The target was an EthD domain-containing protein from Alphaproteobacteria.

Target sequence: MFKAIILLKRRDDLPEAQFRDWWLSGHAPLVRQLPGLRKAVFNLLHEAPYDGVSELWFDSQADFEAAYATEAGKAVAADTLAHVSARIRMLAEEHVIVGA

Starting antibody Fv, with heavy (HC) and light (LC) chains each numbered sequentially: VH: QVQLQQSDAELVKPGASVKISCKASGYNFTYSEFHWVKQKPEQGLEWIGYISLKYGLTKYNEKFKGKATLTADKSSSTAYMQLNSLTSEDSAVYFCKMNNLDYWGQGTTLTVSS VL: DIVMTQSQKFMSTSLGNRVSVTCKASQNISDFLAWFQQKPGQSPKTLIYSASTRASGVPDRFTGSGSGTDFTLTINNVQSEDLAEYFCQQLQNFPFTFGGGTKLEIK

In silico complex, binder last:
């Protein structure tokens, strides 16, 4: 399983409450349309240099790249860039230490 | 189809005010920001500011504070830009655009002439 | 304000050639840069955002590269419909400033 971790910092003109509303109510529906997406988690950060962290699971890195090349993926990316002052994408190898 | 339709060209005298509109259709614009851009021949493009549709948040380029006032009507998905105390320096084409979509209005030509 | 500089105001080329349009930021803007195409008498159209990501419907022959302060738009296999002016815009900090433009002519 492939995992992408995406750190987001809101624009300084966008209040925190409005960033949360956009991210969870406006942006999340776009993310649900990504083809091949197996799981997605949005983490709201507290007392941190970033405002949010999203975790996206795909079967492979190729599937992740293919999803972002589609019209749905381009819409997700464009919407993100319109609302943030920083965005960092990290590719992750997940090792589960304790299962559910 | 996503479309941004701007109001017609204006010919006005110095000292007057105008209000340019930008009506958006074909998408859910709830979380969208309407950005405004000025284009003069030989002087390029200048970013004026934005207004958010849902929140009414505004941000202005300091150069245009006092010159431009941005408003929006959520029910009609329409943004407005009012330009005050017009001079010949305000003669330009004005565009609206969406920051989270690849769409620009057709432009509104403003001519300020005595 | 962040100054965006496009050092070449005019460029001429022939069909099928490769051309590069450059844009330099006065400070680090990471990858918060977009490229626009404006054909005579038309509104601008987004070609590239995030420095290197092609917008919807943009042909593969348009590529963007760079990060930080130095950015390049490359047009491979230039076509007649590429006759236009090309602008960069930074989206890192307000005000969101544009480059002065580069007009591409095709012989």
């Amino acid at each position: 399983m492939f995992k992408a971790i995406i750190l987001l910092k809101r624009r300084d003109d966008l209040p925190e409450a409005q960033f949360r509303d956009w991210w969870l109510s406006g942006h999340a529906p776009l993310v649900r349309q990504l083809p091949g997406l197996r799981k997605a988690v949005f983490n709201l950060l507290h007392e941190a240099p970033y405002d949010g962290v999203s975790e996206l699971w795909f079967d492979s890195q190729a599937d992740f790249e293919a999803a972002y090349a589609t019209e749905a993926g381009k819409a997700v990316a464009a919407d993100t860039l319109a609302h943030v002052s920083a965005r960092i994408r990290m590719l992750a190898e997940e090792h589960v230490i304790v299962g559910a | 189809q996503v479309q941004l339709q701007q109001s017609d060209a204006e010919l006005v005298k110095p000292g007057a005010s105008v209000k340019i509109s930008c009506k958006a259709s074909g998408y859910n614009f709830t979380y969208s920001e309407f950005h405004w851009v000025k284009q003069k021949p030989e002087q390029g493009l200048e970013w004026i500011g934005y207004i958010s549709l849902k929140y009414g948040l505004t941000k202005y380029n300091e150069k245009f504070k006092g010159k431009a006032t941005l408003t929006a009507d959520k029910s009609s998905s329409t943004a407005y830009m009012q330009l005050n105390s017009l001079t010949s320096e305000d003669s330009a084409v004005y565009f609206c655009k969406m920051n989270n979509l690849d769409y620009w209005g057709q432009g509104t030509t403003l001519t300020v002439s005595s | 304000d962040i100054v965006m500089t496009q050092s070449q105001k005019f460029m001429s080329t022939s069909l099928g050639n490769r051309v590069s349009v450059t844009c330099k930021a006065s400070q680090n803007i990471s990858d918060f840069l977009a490229w626009f195409q404006q054909k005579p008498g038309q509104s601008p159209k987004t070609l590239i955002y995030s420095a290197s990501t092609r917008a919807s419907g943009v042909p593969d022959r348009f590529t963007g590269s760079g990060s930080g302060t130095d950015f390049t738009l490359t047009i491979n296999n230039v076509q007649s419909e590429d006759l236009a002016e090309y602008f960069c815009q930074q989206l890192q900090n307000f005000p969101f400033t544009f480059g002065g433009g580069t007009k591409l002519e095709i012989k």

All structures and effects reported here were computed, and none was measured in an experiment.

## Variant 1

HC Y55T + HC N100L + LC F32N was computed to be highly unfavorable relative to the starting Fv, the initial template. HC Y55 had packed against target Q18 and D21 and hydrogen-bonded to D21, HC N100 had hydrogen-bonded to target D79, and LC F32 had covered target L81, V84, S85 and A86. No reliable binding mode emerged, plausibly because two rings and a polar contact were removed together.

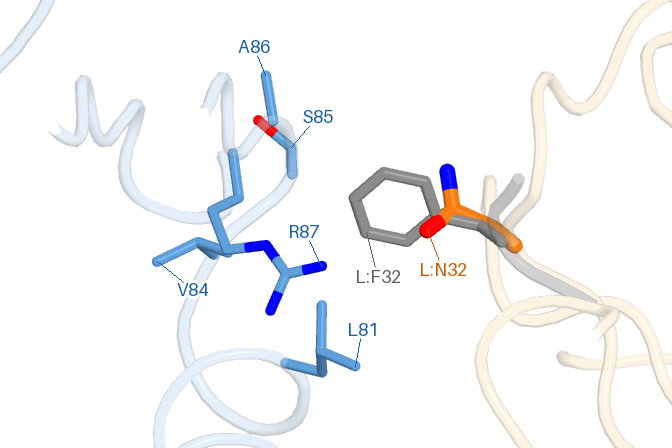
LC F32N near target L81, V84, S85, A86 and R87, with the old side chain gray, the new one orange and target residues blue. Each close-up shows one of several predicted models, with close polar atoms joined by dashes; the text goes by what most predictions agree on, which may be fewer bonds.

## Variant 2

With HC Y31D + LC Y49K + LC S56Y, predicted binding was much weaker. HC Y31 had lain against target D21, W22, S25 and G26, hydrogen-bonding to D21 and through backbone to H83. Aspartate would offer less surface and might repel D21. LC Y49 had contacted target K74, A78 and L81, and LC S56 had hydrogen-bonded to target E71. The new contacts could not be modelled with confidence.

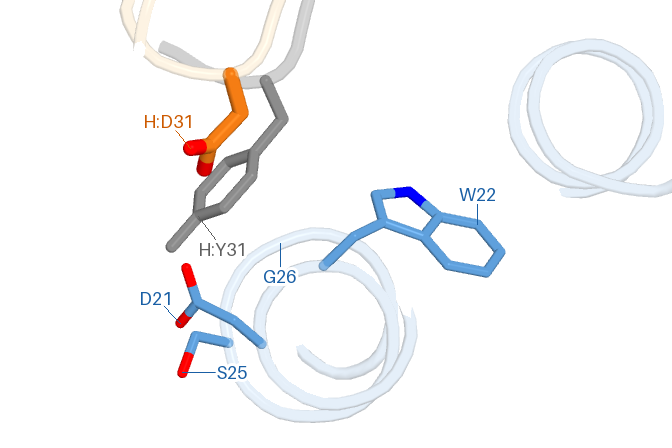
HC Y31D near target D21, W22, S25 and G26, superposed on the template pose.

## Variant 3

HC Y50D + HC N100A was far inferior by the score, and its placement was uncertain. HC Y50 had both packed against and hydrogen-bonded to target R11 and D13. A short carboxylate would lose that packing and could repel D13, while alanine at HC 100 could not supply a side-chain hydrogen bond to target D79.

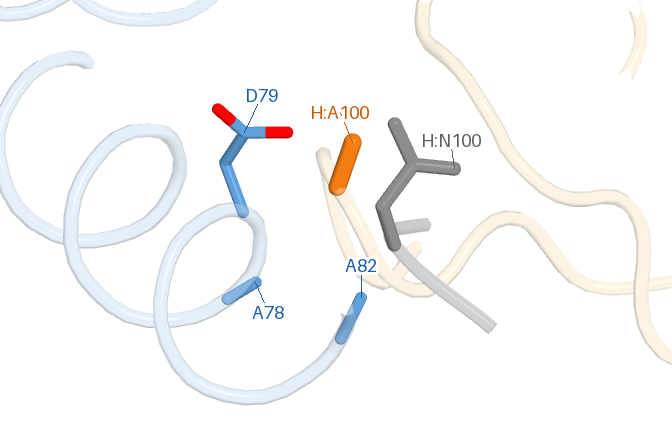
HC N100A beside target A78, D79 and A82.

## Variant 4

The modelled interaction became much weaker with HC Y55V + LC Y49F + LC S56G. Each substitution deleted a hydroxyl from a hydrogen-bonding residue: HC Y55 had bonded to target D21, LC Y49 to the backbone of target K74, and LC S56 to target E71. These combined losses may explain why no dependable pose was found.

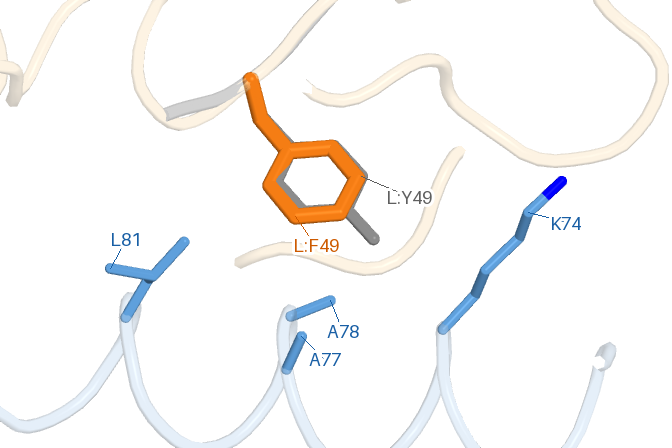
LC Y49F with target K74, A77, A78 and L81, overlaid on the template pose.

## Variant 5

HC D102F + LC T53R was superior by the score and became the template. Neither original residue had touched the target consistently. HC F102, in CDR-H3, now packed on target A78, and LC Y49 gained packing on target A77. LC R53 lay near the like-charged target R89, which offered no obvious benefit. Covering a helical alanine with a nonpolar ring was the likelier source of the gain, although the substitutions were not tested singly.

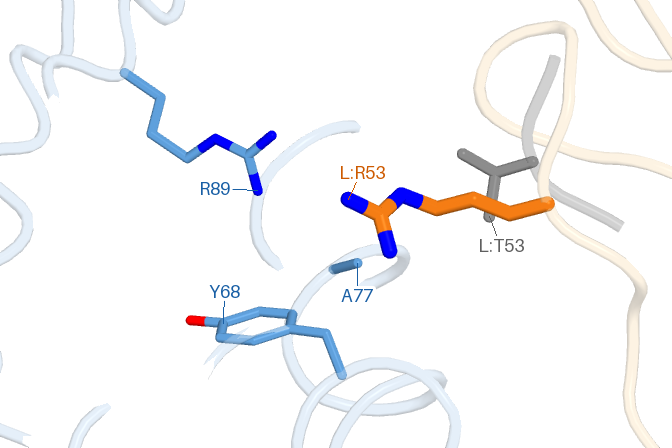
LC T53R near target Y68, A77 and R89.

## Variant 6

Predicted binding was weaker for HC N100P + LC N93E. Proline retained the packing of HC N100 against target D79 but, having no donor, lost the hydrogen bond. LC 93 made no persistent contact before or after, so the CDR-H3 change was the more probable cause.

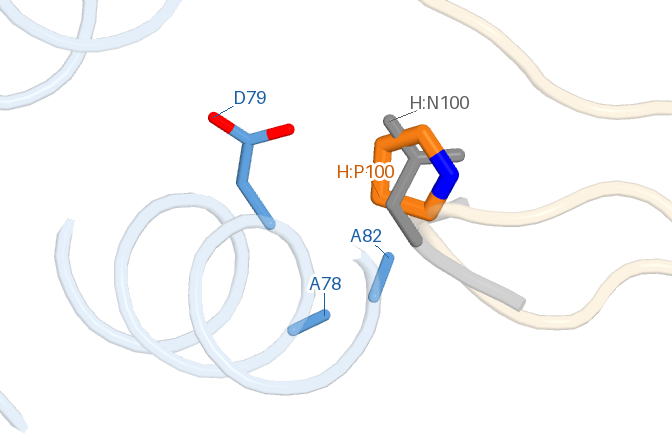
HC N100P beside target A78, D79 and A82.

## Variant 7

HC E33Y + HC S52Y + HC N100P proved far inferior by the score, yielding no trustworthy pose. Besides removing the donor to target D79, it eliminated the charge with which HC E33 had formed a salt bridge to target R11. HC S52 had made no stable contact, and tyrosine there may have crowded its neighbors.

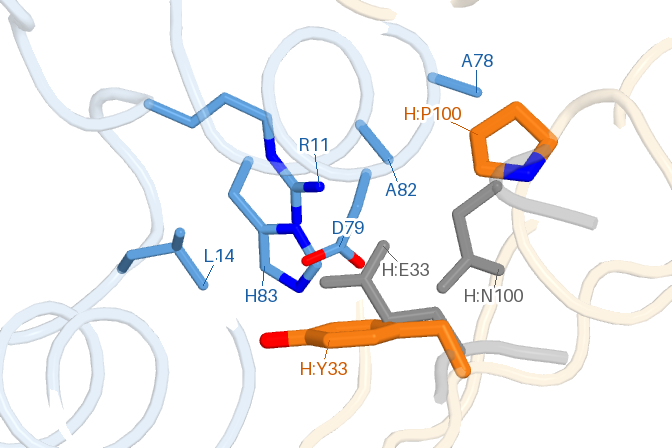
HC E33Y and HC N100P with target R11, L14, A78, D79, A82 and H83, superposed on the template pose.

## Variant 8

For HC N99F + HC F102D + LC R53T, the computed effect was strongly unfavorable. The last two substitutions reversed variant 5, forfeiting the packing on target A78 and relieving the like-charge approach to target R89. HC N99 had only grazed target A78 and A82, whereas phenylalanine packed on A82. That contact did not compensate, and the ring may have been too bulky for the site.

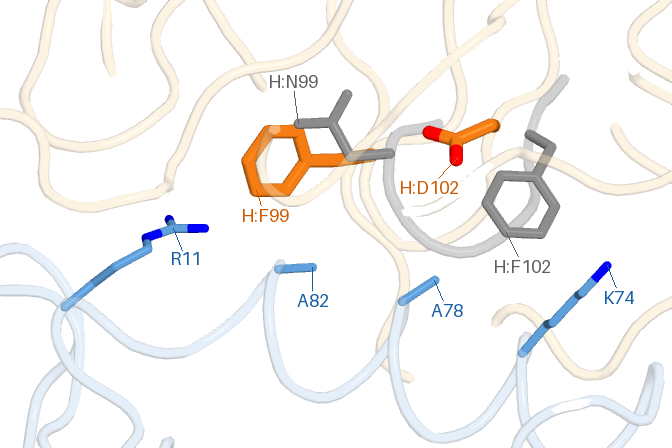
HC N99F and HC F102D near target R11, K74, A78 and A82.

## Variant 9

HC Y50R + LC R53V + LC Q92L left predicted binding essentially unchanged, and the template was retained. HC R50 exchanged the tyrosine's hydrogen bonds and packing for a salt bridge to target D13, but lay near the positive target R11. HC E33 also came close to the negative D13. LC V53 removed the like-charge pairing with target R89, and LC L92 packed on target S85 where glutamine had bonded to its backbone. Gains and losses may have cancelled.

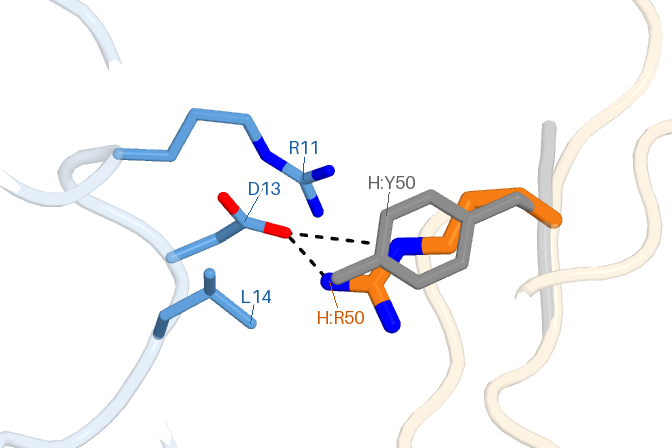
HC Y50R with target R11, D13 and L14.

## Variant 10

The modelled interaction weakened with HC N100P + LC S30N. Proline again kept the packing but not the hydrogen bond at target D79, and new packing of HC N99 on target A82 did not make up for it. LC 30 had no lasting contact in either form. Together with variant 6, this implicated the proline, through the missing donor or a stiffened loop.

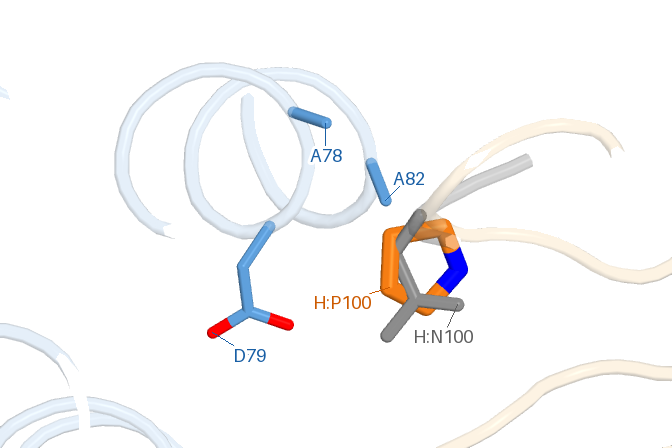
HC N100P alongside target A78, D79 and A82.

## Variant 11

HC K59D + LC D31N + LC A55G gave much weaker predicted binding and an unresolved binding mode. LC D31 had formed a salt bridge with target R87, which neutral asparagine could not reproduce. HC K59 and LC A55 had only brushed target D13 and K74, respectively, but aspartate at HC 59 might repel D13.

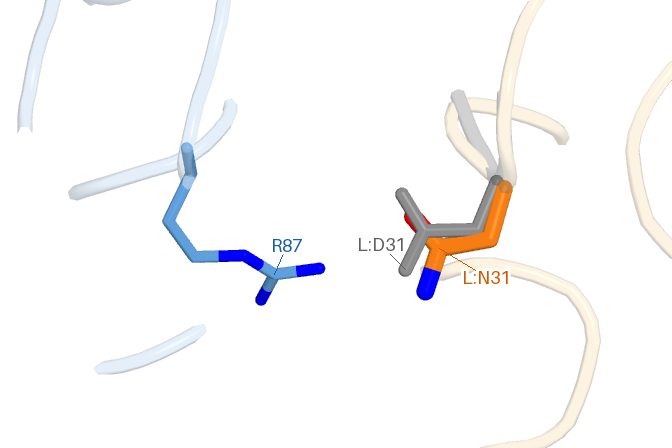
LC D31N and target R87, overlaid on the template pose.

## Variant 12

By the score, HC K59R + HC N99D + HC N100D was greatly inferior. The complex could not be placed reliably, but HC N100 had hydrogen-bonded to target D79 and HC N99 had skirted target A78 and A82. Adjacent carboxylates probably suited this acidic and nonpolar stretch poorly. HC K59R preserved the positive charge near target D13.

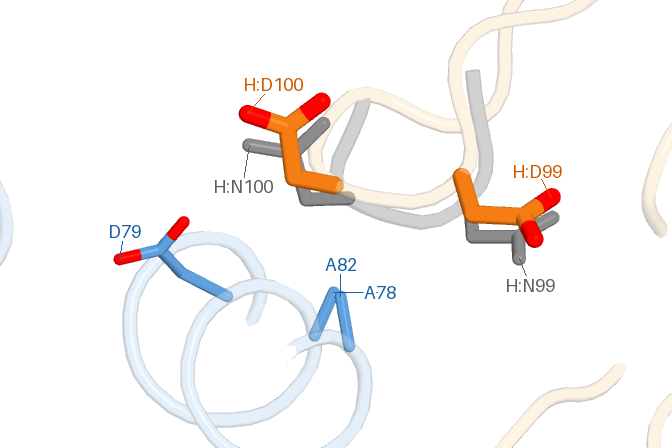
HC N99D and HC N100D near target A78, D79 and A82, superposed on the template pose.

## Variant 13

HC E33D + LC F32L + LC R53Y was computed to be very unfavorable. HC D33 maintained the salt bridge to target R11, and LC Y53 left the vicinity of target R89 without forming a steady contact. LC L32 packed only on target S85, giving up L81, V84 and A86. Lost coverage of this nonpolar patch was the most apparent explanation.

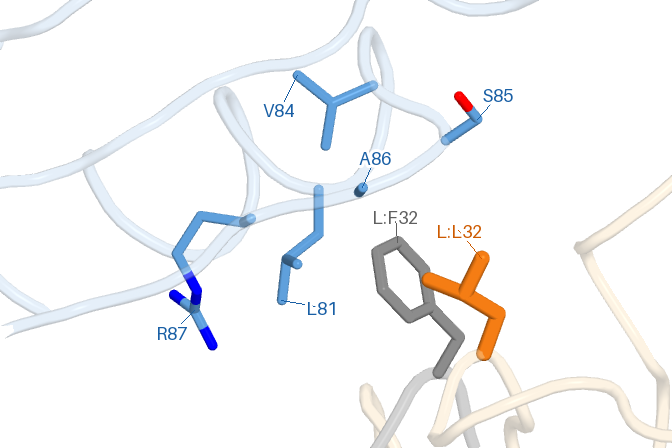
LC F32L against target L81, V84, S85, A86 and R87.

## Variant 14

With HC E33Y + HC S52Y, the modelled interaction was far weaker and no credible pose remained. This repeated variant 7 with HC N100 intact, showing that the tyrosine pair sufficed for a large loss. Removal of the salt bridge to target R11 could not be separated from possible crowding at HC 52.

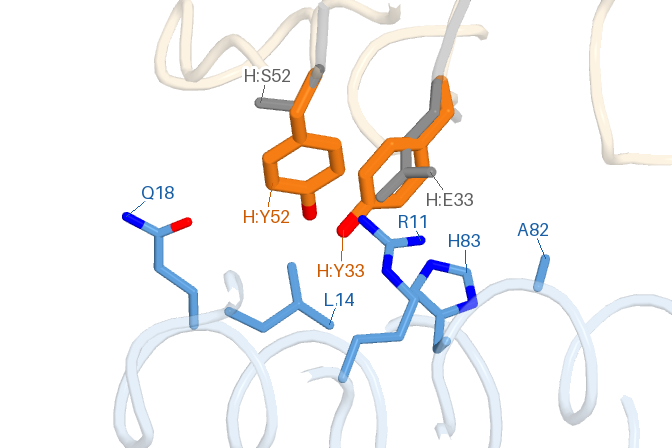
HC E33Y and HC S52Y with target R11, L14, Q18, A82 and H83, overlaid on the template pose.

## Variant 15

Predicted binding was stronger with HC N99L + LC I29V + LC F94L, which became the template. HC L99 turned a marginal contact into packing on target A82, perhaps fitting more easily than phenylalanine had. LC L94 still packed on target D13 but no longer on R11. HC Y50 also lost its packing on R11, while LC F96 took it up and HC K59 settled against D13. LC 29 remained without steady contact. The benefit could not be assigned to one substitution.

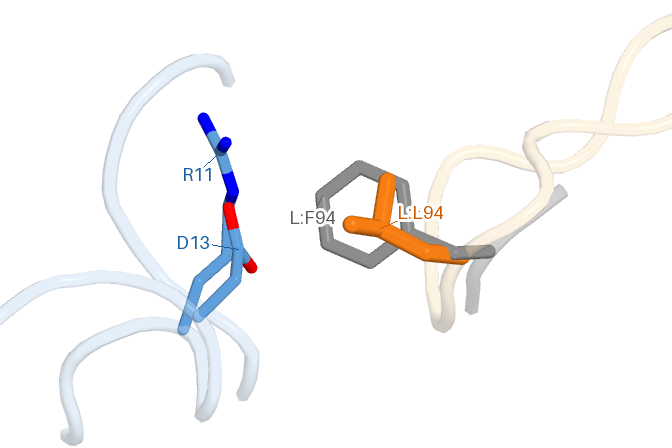
LC F94L beside target R11 and D13.

## Final design

Variant 15 was the best overall. It carried HC N99L + HC D102F + LC I29V + LC T53R + LC F94L, had a confidently modelled interface and was far superior to the starting Fv by the score.

Final sequence: VH: QVQLQQSDAELVKPGASVKISCKASGYNFTYSEFHWVKQKPEQGLEWIGYISLKYGLTKYNEKFKGKATLTADKSSSTAYMQLNSLTSEDSAVYFCKMLNLFYWGQGTTLTVSS VL: DIVMTQSQKFMSTSLGNRVSVTCKASQNVSDFLAWFQQKPGQSPKTLIYSASRRASGVPDRFTGSGSGTDFTLTINNVQSEDLAEYFCQQLQNLPFTFGGGTKLEIK

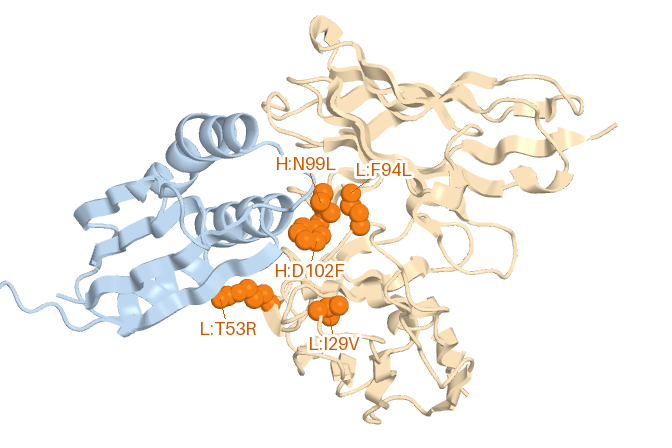
The final complex, with the target pale blue, the binder pale orange and side chains differing from the start as orange spheres.

Although substitutions were only tested in combination, the predictions favored nonpolar CDR-H3 side chains over the target's helical alanines, with HC L99 on A82 and HC F102 on A78, alongside HC N100 as a donor to target D79. They also favored keeping aromatic coverage: HC Y31 and Y55 around target D21, LC F32 on target L81 and V84 to A86, and LC Y49 on target K74 and L81. The preferred designs paired complementary charges, namely HC E33 with target R11, HC K54 with target D21 and LC D31 with target R87, and retained the hydrogen bond from LC S56 to target E71. HC 50 and LC 53, 92 and 94 appeared more tolerant of change. The predictions argued against combinations that shrank the rings at HC 31, HC 55 or LC 32, neutralized HC E33 or LC D31, put proline at HC 100, or brought carboxylates near target D13, D21 or D79.